# Side-chain swaps in an antibody Fv against a Henriciella thioesterase domain

A phenylalanine lies among the β-strands of this site, its greasy ring surrounded by a border rich in arginine and lysine. The target was an acyl-CoA thioesterase domain-containing protein from Henriciella sp., and the binder an antibody Fv. All structures and binding effects here were computed, so they are plausible estimates rather than measurements.

Target: MTKDAGLTDSLPDLQIKAPGDAVAKLPEGADESVLSALIIRAMQAHADSLAEARQARTVSVSLDMTGKPFAGGEVSLRSKVDRQTRTIIFMGGELCVQGDVIQKATAIFRLTEAG

Starting Fv: VH: QVQLQESGPGLVKPSETLSLTCTVSGGSILEFGYFWGWIRQPPGKGLEWIGSILIDLFPYYNPSLKSRVTISVDTSKNQFSLKMNSMTAADTAVYYCARIRFGFGFEEGVGFGLYIDYWGQGTLVTVSS VL: QSALTQPPSVSGAPGQRVAISCTGSSAFIGDNQSVHWYQQLPRTAPKLLIYGNDKRPSGVPDRFSGSQSGTSASLVITGLQPEDEADYFCQSEESDDLYLVFGTGTKVTVL

The predicted pose of the binder on its target:
């Protein structure tokens, strides 16, 4: 049975180890869209962990591929808060496979009141 | 490469509204990594930040001016604008538009910062009867 | 009461070293904020001189250097030249908001 990488249930599960530190398994034949989904979800989870009673709404995300080749297997997703104010989070992220940085990201989240 | 040009009236009557426009060329106002802002400088005095706007159209204003200031964007013209109500003689200044860059995470290796990498040429606005 | 304070003026002869301080509270200068510097030549717009405490944009001579420690930052000009006669402003942002704040400005006079 072949997994359909284009559907939601075909995306790998993120394992959150700590805020800003996540892992996942990259399926065989995964392309750049899978990488992008993983790092966006990892950064969102990190921002959510900082939001407390509020919501972290995505303002913008920028993704850069390094051009390094990659294959299936374990990926590491790291993110750090570059700045947090009362209403906004600036965050950087990296996706690594076997020690190589494959993708870099920068994201901006706005903290909004729930409801 | 990126250039900023202010346009608008050089003379405003007391109590009226100042309206200035900044035209951006050589780059897009929607480009990731930037705020777009206004700074003023009364003759012979220092610089005062008026406000900035982020790409989701959320403005940030100097608290001392917030009640009188609106910053807006026209993406189709690649422009952003300043309106300032209830002008007085104390508002006489050179007005600059600015591109404000924010810092990068892993690539910079340094702390976050907001700094102006491009300034407009400035336009003198005089408030006089 | 300005958030960032600079001396009103400093002076030096050609070839000398001058330093300009920028001081504030931890709300404006600290471990998680950067200080930036602008040069404003007479009757011109300011231009970026130093960003991120100590980084020079392309085209800025290496005789300009910046530093930050505690709640203070400094701009140093070595080998002072006549064209360095200008106003210099430090700038940061408030720790809890994205509000830009400028220093009071320093006039550098070359004797």
């Amino acid at each position: 049975m072949t997994k359909d990488a284009g559907l939601t249930d075909s995306l790998p599960d993120l394992q959150i180890k700590a805020p800003g530190d996540a892992v996942a398994k990259l399926p065989e034949g995964a392309d750049e869209s899978v990488l992008s989904a993983l790092i966006i979800r990892a950064m969102q989870a990190h921002a959510d962990s900082l939001a407390e009673a509020r919501q972290a709404r995505t303002v913008s995300v920028s993704l850069d591929m390094t051009g390094k080749p990659f294959a299936g297997g374990e990926v590491s997703l790291r993110s750090k808060v570059d700045r947090q104010t009362r209403t906004i989070i600036f965050m950087g992220g990296e996706l690594c496979v076997q020690g190589d940085v494959i993708q870099k990201a920068t994201a901006i989240f706005r903290l909004t009141e729930a409801g | 490469q990126v250039q900023l040009q202010e346009s608008g009236p050089g003379l405003v009557k007391p109590s009226e509204t100042l309206s200035l426009t900044c035209t951006v060329s050589g780059g897009s106002i929607l480009e990731f990594g930037y705020f777009w802002g206004w700074i003023r400088q009364p003759p012979g005095k220092g610089l005062e930040w008026i406000g900035s706007i982020l790409i989701d159209l959320f403005p940030y204003y100097n608290p001392s001016l917030k009640s009188r200031v609106t910053i807006s964007v026209d993406t189709s013209k690649n422009q952003f604008s300043l309106k300032m109500n209830s002008m007085t003689a104390a508002d006489t200044a050179v007005y600059y538009c600015a591109r404000i860059r924010f810092g990068f995470g892993f690539e910079e290796g340094v702390g976050f910062g907001l700094y102006i990498d491009y300034w407009g040429q400035g336009t003198l606005v005089t408030v006089s009867s | 009461q300005s958030a960032l304070t600079q001396p009103p003026s400093v002076s030096g002869a050609p070839g000398q070293r001058v330093a300009i301080s920028c001081t504030g509270s931890s709300a404006f200068i600290g471990d998680n904020q950067s200080v930036h510097w602008y040069q404003q030549l007479p009757r011109t717009a300011p231009k970026l001189l130093i960003y991120g405490n100590d980084k020079r944009p392309s085209g800025v001579p290496d005789r300009f250097s910046g530093s930050q420690s505690g709640t203070s930052a400094s701009l140093v000009i070595t080998g002072l030249q006549p064209e360095d006669e200008a106003d210099y402003f430090c700038q940061s942002e408030e720790s809890d908001d994205l509000y830009l704040v400028f220093g009071t400005g320093t006039k550098v006079t070359v004797l």

Binder residues carry H: (heavy) or L: (light) and are numbered sequentially along each chain; target residues, such as that phenylalanine, Phe90, have no prefix. Each step began from the parent, the best design so far.

## Step 1: H:F35Y + L:S95Y

With H:F35Y + L:S95Y, predicted binding was comparable, and the parent stayed. H:Tyr35 rested on Phe90 as phenylalanine had. L:Ser95 had only grazed Arg83, whereas tyrosine packed against it and made a backbone hydrogen bond. Losing the H:Tyr60–Arg110 hydrogen bond and H:Glu107–Lys104 salt bridge may have offset this.

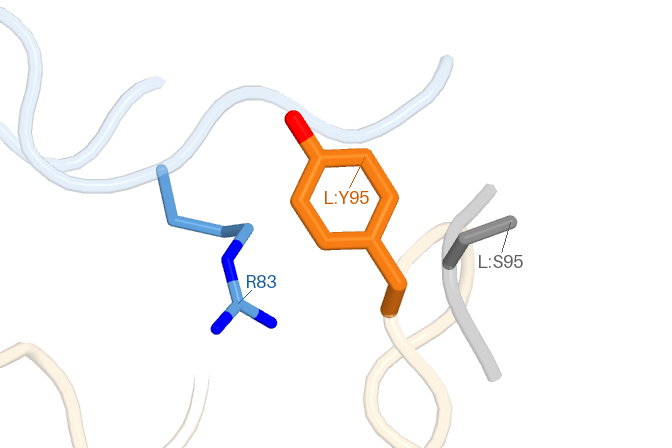
L:S95Y beside Arg83, with the old side chain gray, the new one orange and target residues blue. Only one of the repeated predictions is pictured each time, with dashes for its possible hydrogen bonds; the text goes by what most predictions agree on, which may be fewer bonds.

## Step 2: H:F58S + H:G105Y

H:F58S + H:G105Y made for a worse predicted binder and was dropped. H:Ser58 traded ring packing on Arg110 for a hydrogen bond. H:Tyr105 kept the backbone bond to Asp82 and added packing on Lys80 and Asp82, but neighboring H:Phe106 lost Arg78 and Ser79. Either swap could have been responsible.

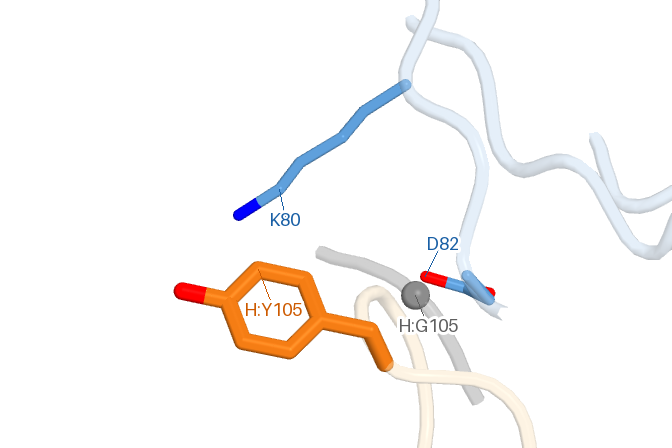
H:G105Y with Lys80 and Asp82.

## Step 3: H:F32D + H:I55V + H:F106S

The outcome of H:F32D + H:I55V + H:F106S was a large predicted loss of binding, and the complex could not be placed reliably. In the retained parent, H:Phe32 covered Ser60–Ser62, Thr106 and Ile108, H:Ile55 touched Ser60, and H:Phe106 lay across Arg78–Lys80 and Gly92–Glu94. Replacing both rings with small polar groups probably removed too much packing.

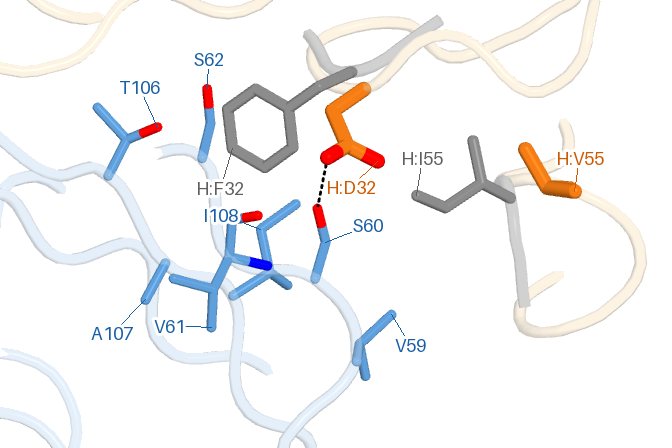
H:F32D and H:I55V with Val59–Ser62 and Thr106–Ile108.

## Step 4: L:E94M

The binder bearing L:E94M was predicted to engage the target about as tightly as the parent, which remained. Both residues bonded to Arg83 through the backbone, which may explain why the charge was dispensable.

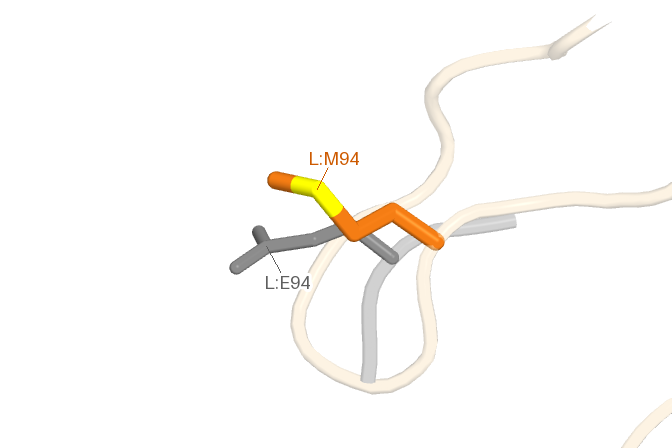
L:E94M, with no target residue near enough to draw.

## Step 5: H:F58Y

Set against the parent, H:F58Y was superior in modelled binding and replaced it. Tyrosine kept the packing on Arg110 and also reached Thr87. A hydroxyl-tipped ring plausibly suits this polar edge, and the swap gained despite losing the H:Glu107–Lys104 salt bridge and light-chain contacts with Arg86 and Ile88.

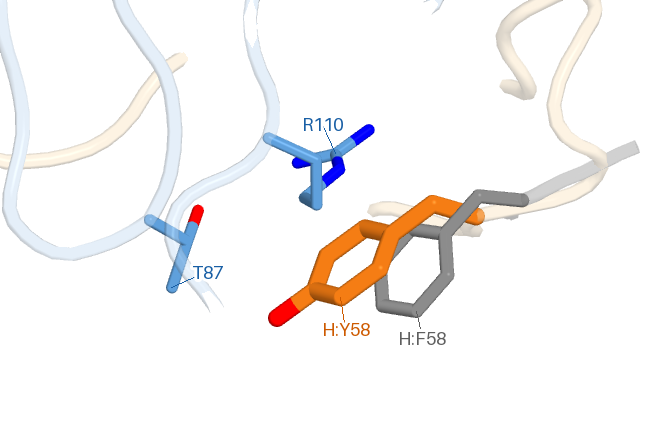
H:F58Y with Thr87 and Arg110.

## Step 6: H:D56E + H:F102M + H:F112P

For H:D56E + H:F102M + H:F112P, predicted affinity declined sharply, so the parent stood. H:Asp56 had packed on Val59 and paired with Arg110; the longer glutamate found no stable partner despite its identical charge. H:Met102 kept Phe90 but lost Ile108, and H:Pro112 gave up Asp82, Arg83 and Phe90. The costs could not be separated.

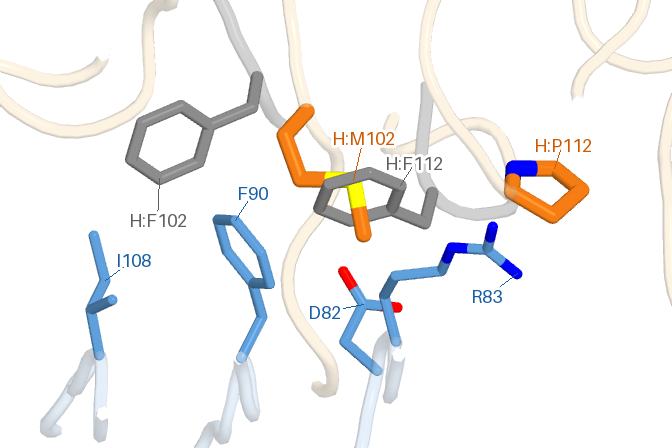
H:F102M and H:F112P with Asp82, Arg83, Phe90 and Ile108.

## Step 7: H:F35Y + L:S95N + L:D97N

With H:F35Y + L:S95N + L:D97N, expected binding was far poorer, and no dependable complex emerged. In the parent, which was kept, H:Phe35 packed on Phe90, the L:Ser95 backbone bonded to Arg83, and L:Asp97 paired with Arg86. H:F35Y had been tolerated in step 1, casting suspicion on the light-chain swaps, one of which neutralized that salt-bridging acid.

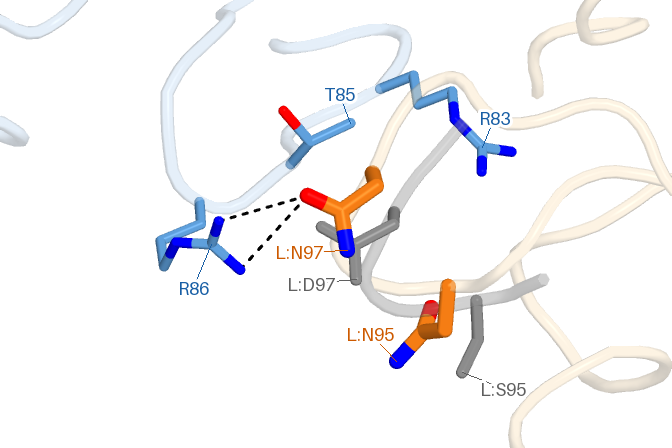
L:D97N and L:S95N with Arg83, Thr85 and Arg86.

## Step 8: H:D56Q + H:F106S

H:D56Q + H:F106S made for a much worse predicted binder and was discarded. Neutral H:Gln56 lost Val59 and the Arg110 salt bridge. H:Ser106 offered only a backbone bond to Lys80, where the ring had spanned Arg78–Lys80, Gly92 and Glu94. Glycine leaves a strand's surface open, probably favoring a broad, flat partner.

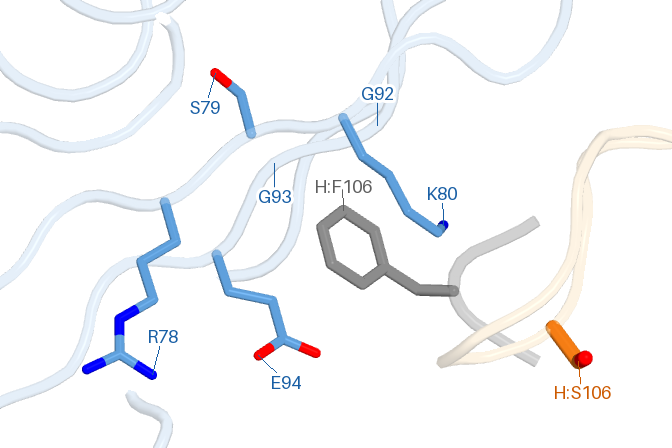
H:F106S with Arg78–Lys80 and Gly92–Glu94.

## Step 9: H:G105P

The outcome of H:G105P was no real change in predicted binding, and glycine was kept. Its backbone bonds to Lys80 and Asp82 vanished with proline, which has no amide hydrogen. A stiffer loop, or the new H:Tyr60–Thr87 hydrogen bond, may have compensated.

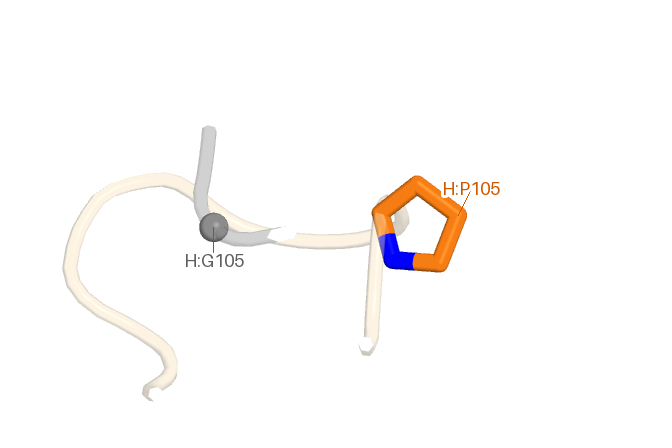
H:G105P, with the old binder laid onto the new pose and no target residue close enough to show.

## Step 10: H:F104V

The binder bearing H:F104V was modelled to engage about as tightly as the parent and was not adopted. Valine lost Met91 but still packed on Asp82, Phe90 and Thr106, suggesting that a small hydrophobe sufficed here.

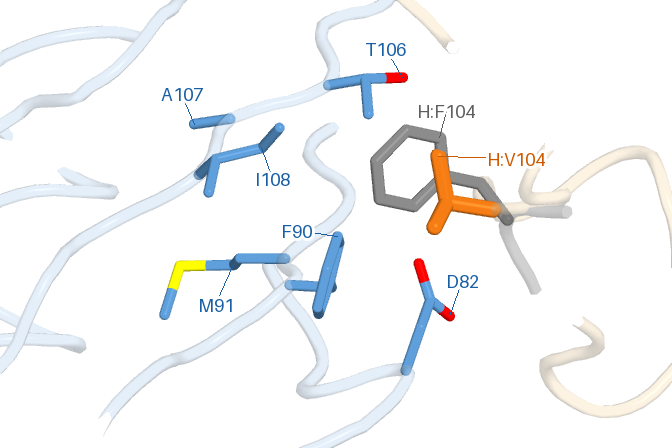
H:F104V with Asp82, Phe90, Met91 and Thr106–Ile108.

## Step 11: H:L54N + H:F104Y + L:E94D

Set against the parent, H:L54N + H:F104Y + L:E94D was far inferior in predicted binding and was rejected, its placement left uncertain. H:Leu54 had brushed Ile88, Ile108 and Arg110, H:Phe104 had packed around Phe90, and L:Glu94 had bonded to Arg83 through its backbone. Adding polar groups near the hydrophobic center may have been costly, though no swap was isolated.

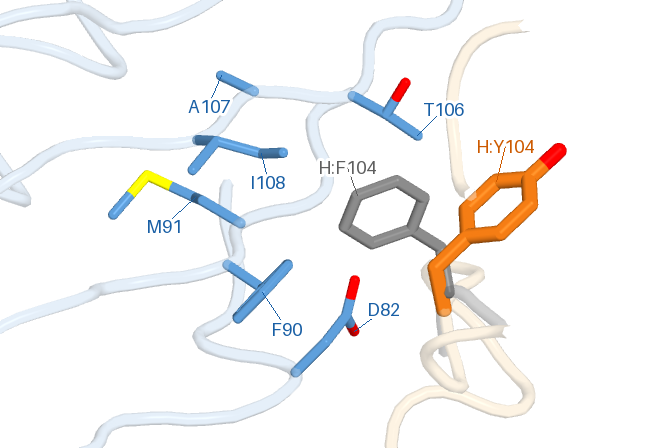
H:F104Y with Asp82, Phe90, Met91 and Thr106–Ile108.

## Step 12: H:Y58V + H:F104I

For H:Y58V + H:F104I, predicted affinity declined, leaving the parent in place. H:Val58 kept Arg110 but lost Thr87. H:Ile104 made the same contacts as the tolerated valine of step 10, so the missing tyrosine was the likelier cause.

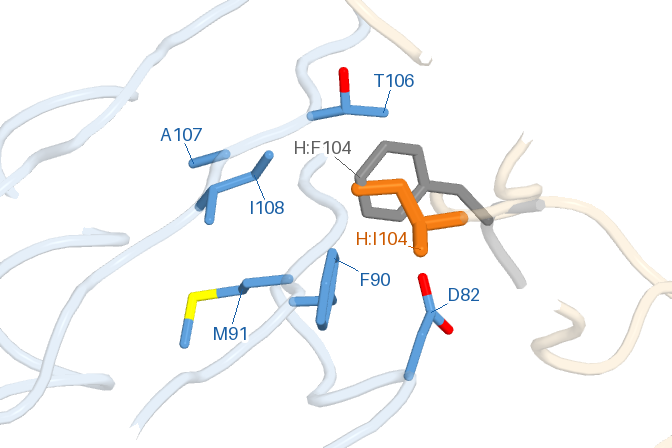
H:F104I with Asp82, Phe90, Met91 and Thr106–Ile108.

## Step 13: H:F102V + H:G105P + H:F106W

With H:F102V + H:G105P + H:F106W, expected binding was better, and this became the parent. H:Val102 kept Phe90 and gave up Ile108, which H:Phe104 picked up. H:Pro105 packed on Asp82 in place of glycine's backbone bonds. H:Trp106 left Arg78 and Ser79 to cover Lys80 and Gly92–Glu94. Proline alone had been neutral, so the loop may have repacked as a unit, although H:Glu107 now lay near like-charged Asp64.

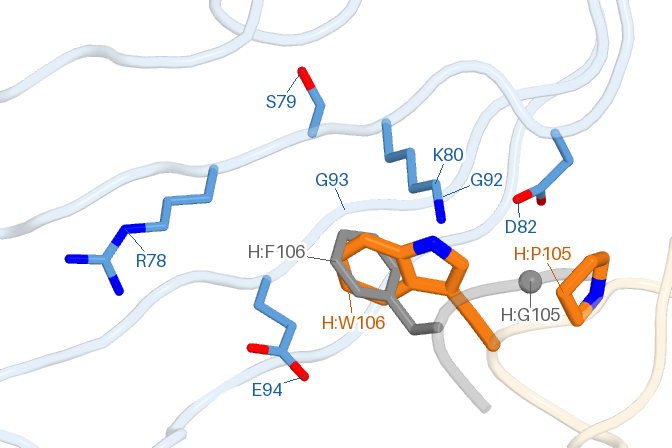
H:F106W and H:G105P with Arg78–Lys80, Asp82 and Gly92–Glu94.

## Step 14: H:I55F

H:I55F made for a worse predicted binder, and isoleucine stayed. Both side chains packed on Val59, and hydrogen bonds were gained elsewhere, so the contacts did not explain the loss.

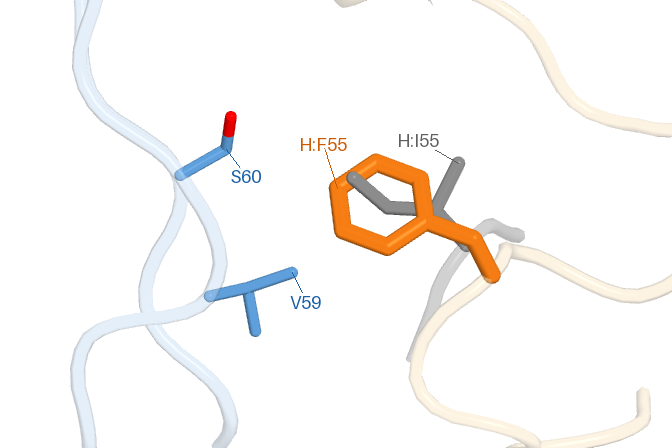
H:I55F with Val59 and Ser60.

## Step 15: H:G103T + H:W106F

The outcome of H:G103T + H:W106F was a predicted gain in binding, and both swaps were carried forward. Neither glycine nor threonine at H:103 held a lasting target contact. H:Phe106 covered the same residues as tryptophan and added a backbone bond to Asp82, while L:Glu94 regained its bond to Arg83. Threonine may have shaped the loop, but credit could not be assigned.

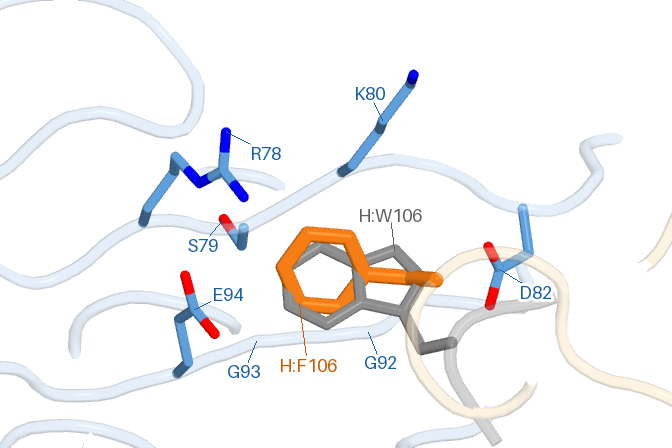
H:W106F with Arg78–Lys80, Asp82 and Gly92–Glu94.

## Step 16: H:F32W

The binder bearing H:F32W was predicted to engage less tightly than the parent and was set aside. Tryptophan hydrogen-bonded to Ser60 and kept Ser62 and Thr106, but lost packing on Val61, Ala107 and Ile108. The larger ring presumably fitted this patch less snugly.

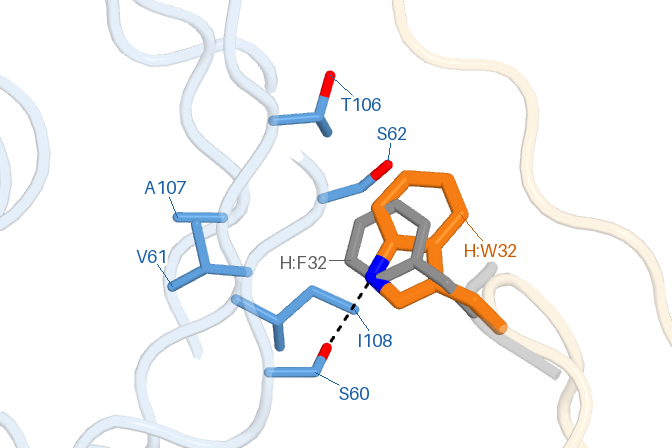
H:F32W with Ser60–Ser62 and Thr106–Ile108.

## The resulting design and the target's preferences

The best design came from step 15 and carried H:F58Y + H:F102V + H:G103T + H:G105P. Its modelled interface was confident, and its predicted binding far better than the start's.

Final Fv: VH: QVQLQESGPGLVKPSETLSLTCTVSGGSILEFGYFWGWIRQPPGKGLEWIGSILIDLYPYYNPSLKSRVTISVDTSKNQFSLKMNSMTAADTAVYYCARIRVTFPFEEGVGFGLYIDYWGQGTLVTVSS VL: QSALTQPPSVSGAPGQRVAISCTGSSAFIGDNQSVHWYQQLPRTAPKLLIYGNDKRPSGVPDRFSGSQSGTSASLVITGLQPEDEADYFCQSEESDDLYLVFGTGTKVTVL

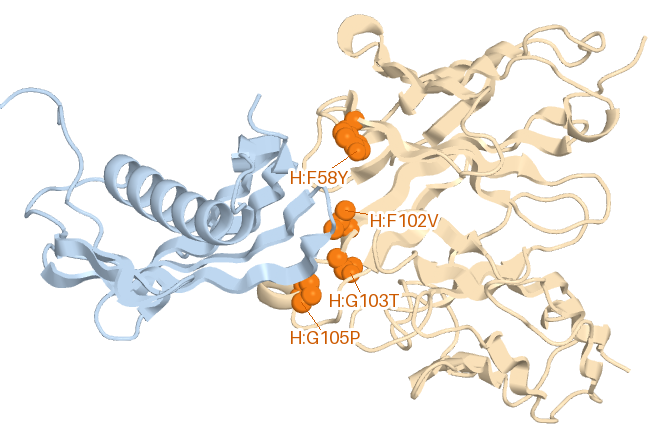
The whole final complex, with the target pale blue, the binder pale orange and side chains that differ from the start as orange spheres.

The predictions favored hydrophobic cover over Phe90, supplied by H:Phe35, H:Val102, H:Phe104, H:Phe112 and L:Leu98, with room for valine at H:104. On either side they favored phenylalanine, at H:32 over Ser60–Ser62 and Thr106–Ile108, and at H:106 over Lys80 and Gly92–Glu94, next to H:Pro105 on Asp82.

At the basic border, they favored a short acid at H:56 for Arg57 and Arg110, and tyrosine at H:58 spanning Thr87 and Arg110. Arg83 was held by a salt bridge from L:Glu93 and by backbone bonds from L:Glu94 and L:Ser95.

They disfavored extra bulk at H:32 and H:55. On the weaker evidence of combined swaps, they also argued against small polar residues at H:32 and H:106, removing the ring at H:58 or H:112, lengthening or neutralizing H:Asp56, and neutralizing L:Asp97.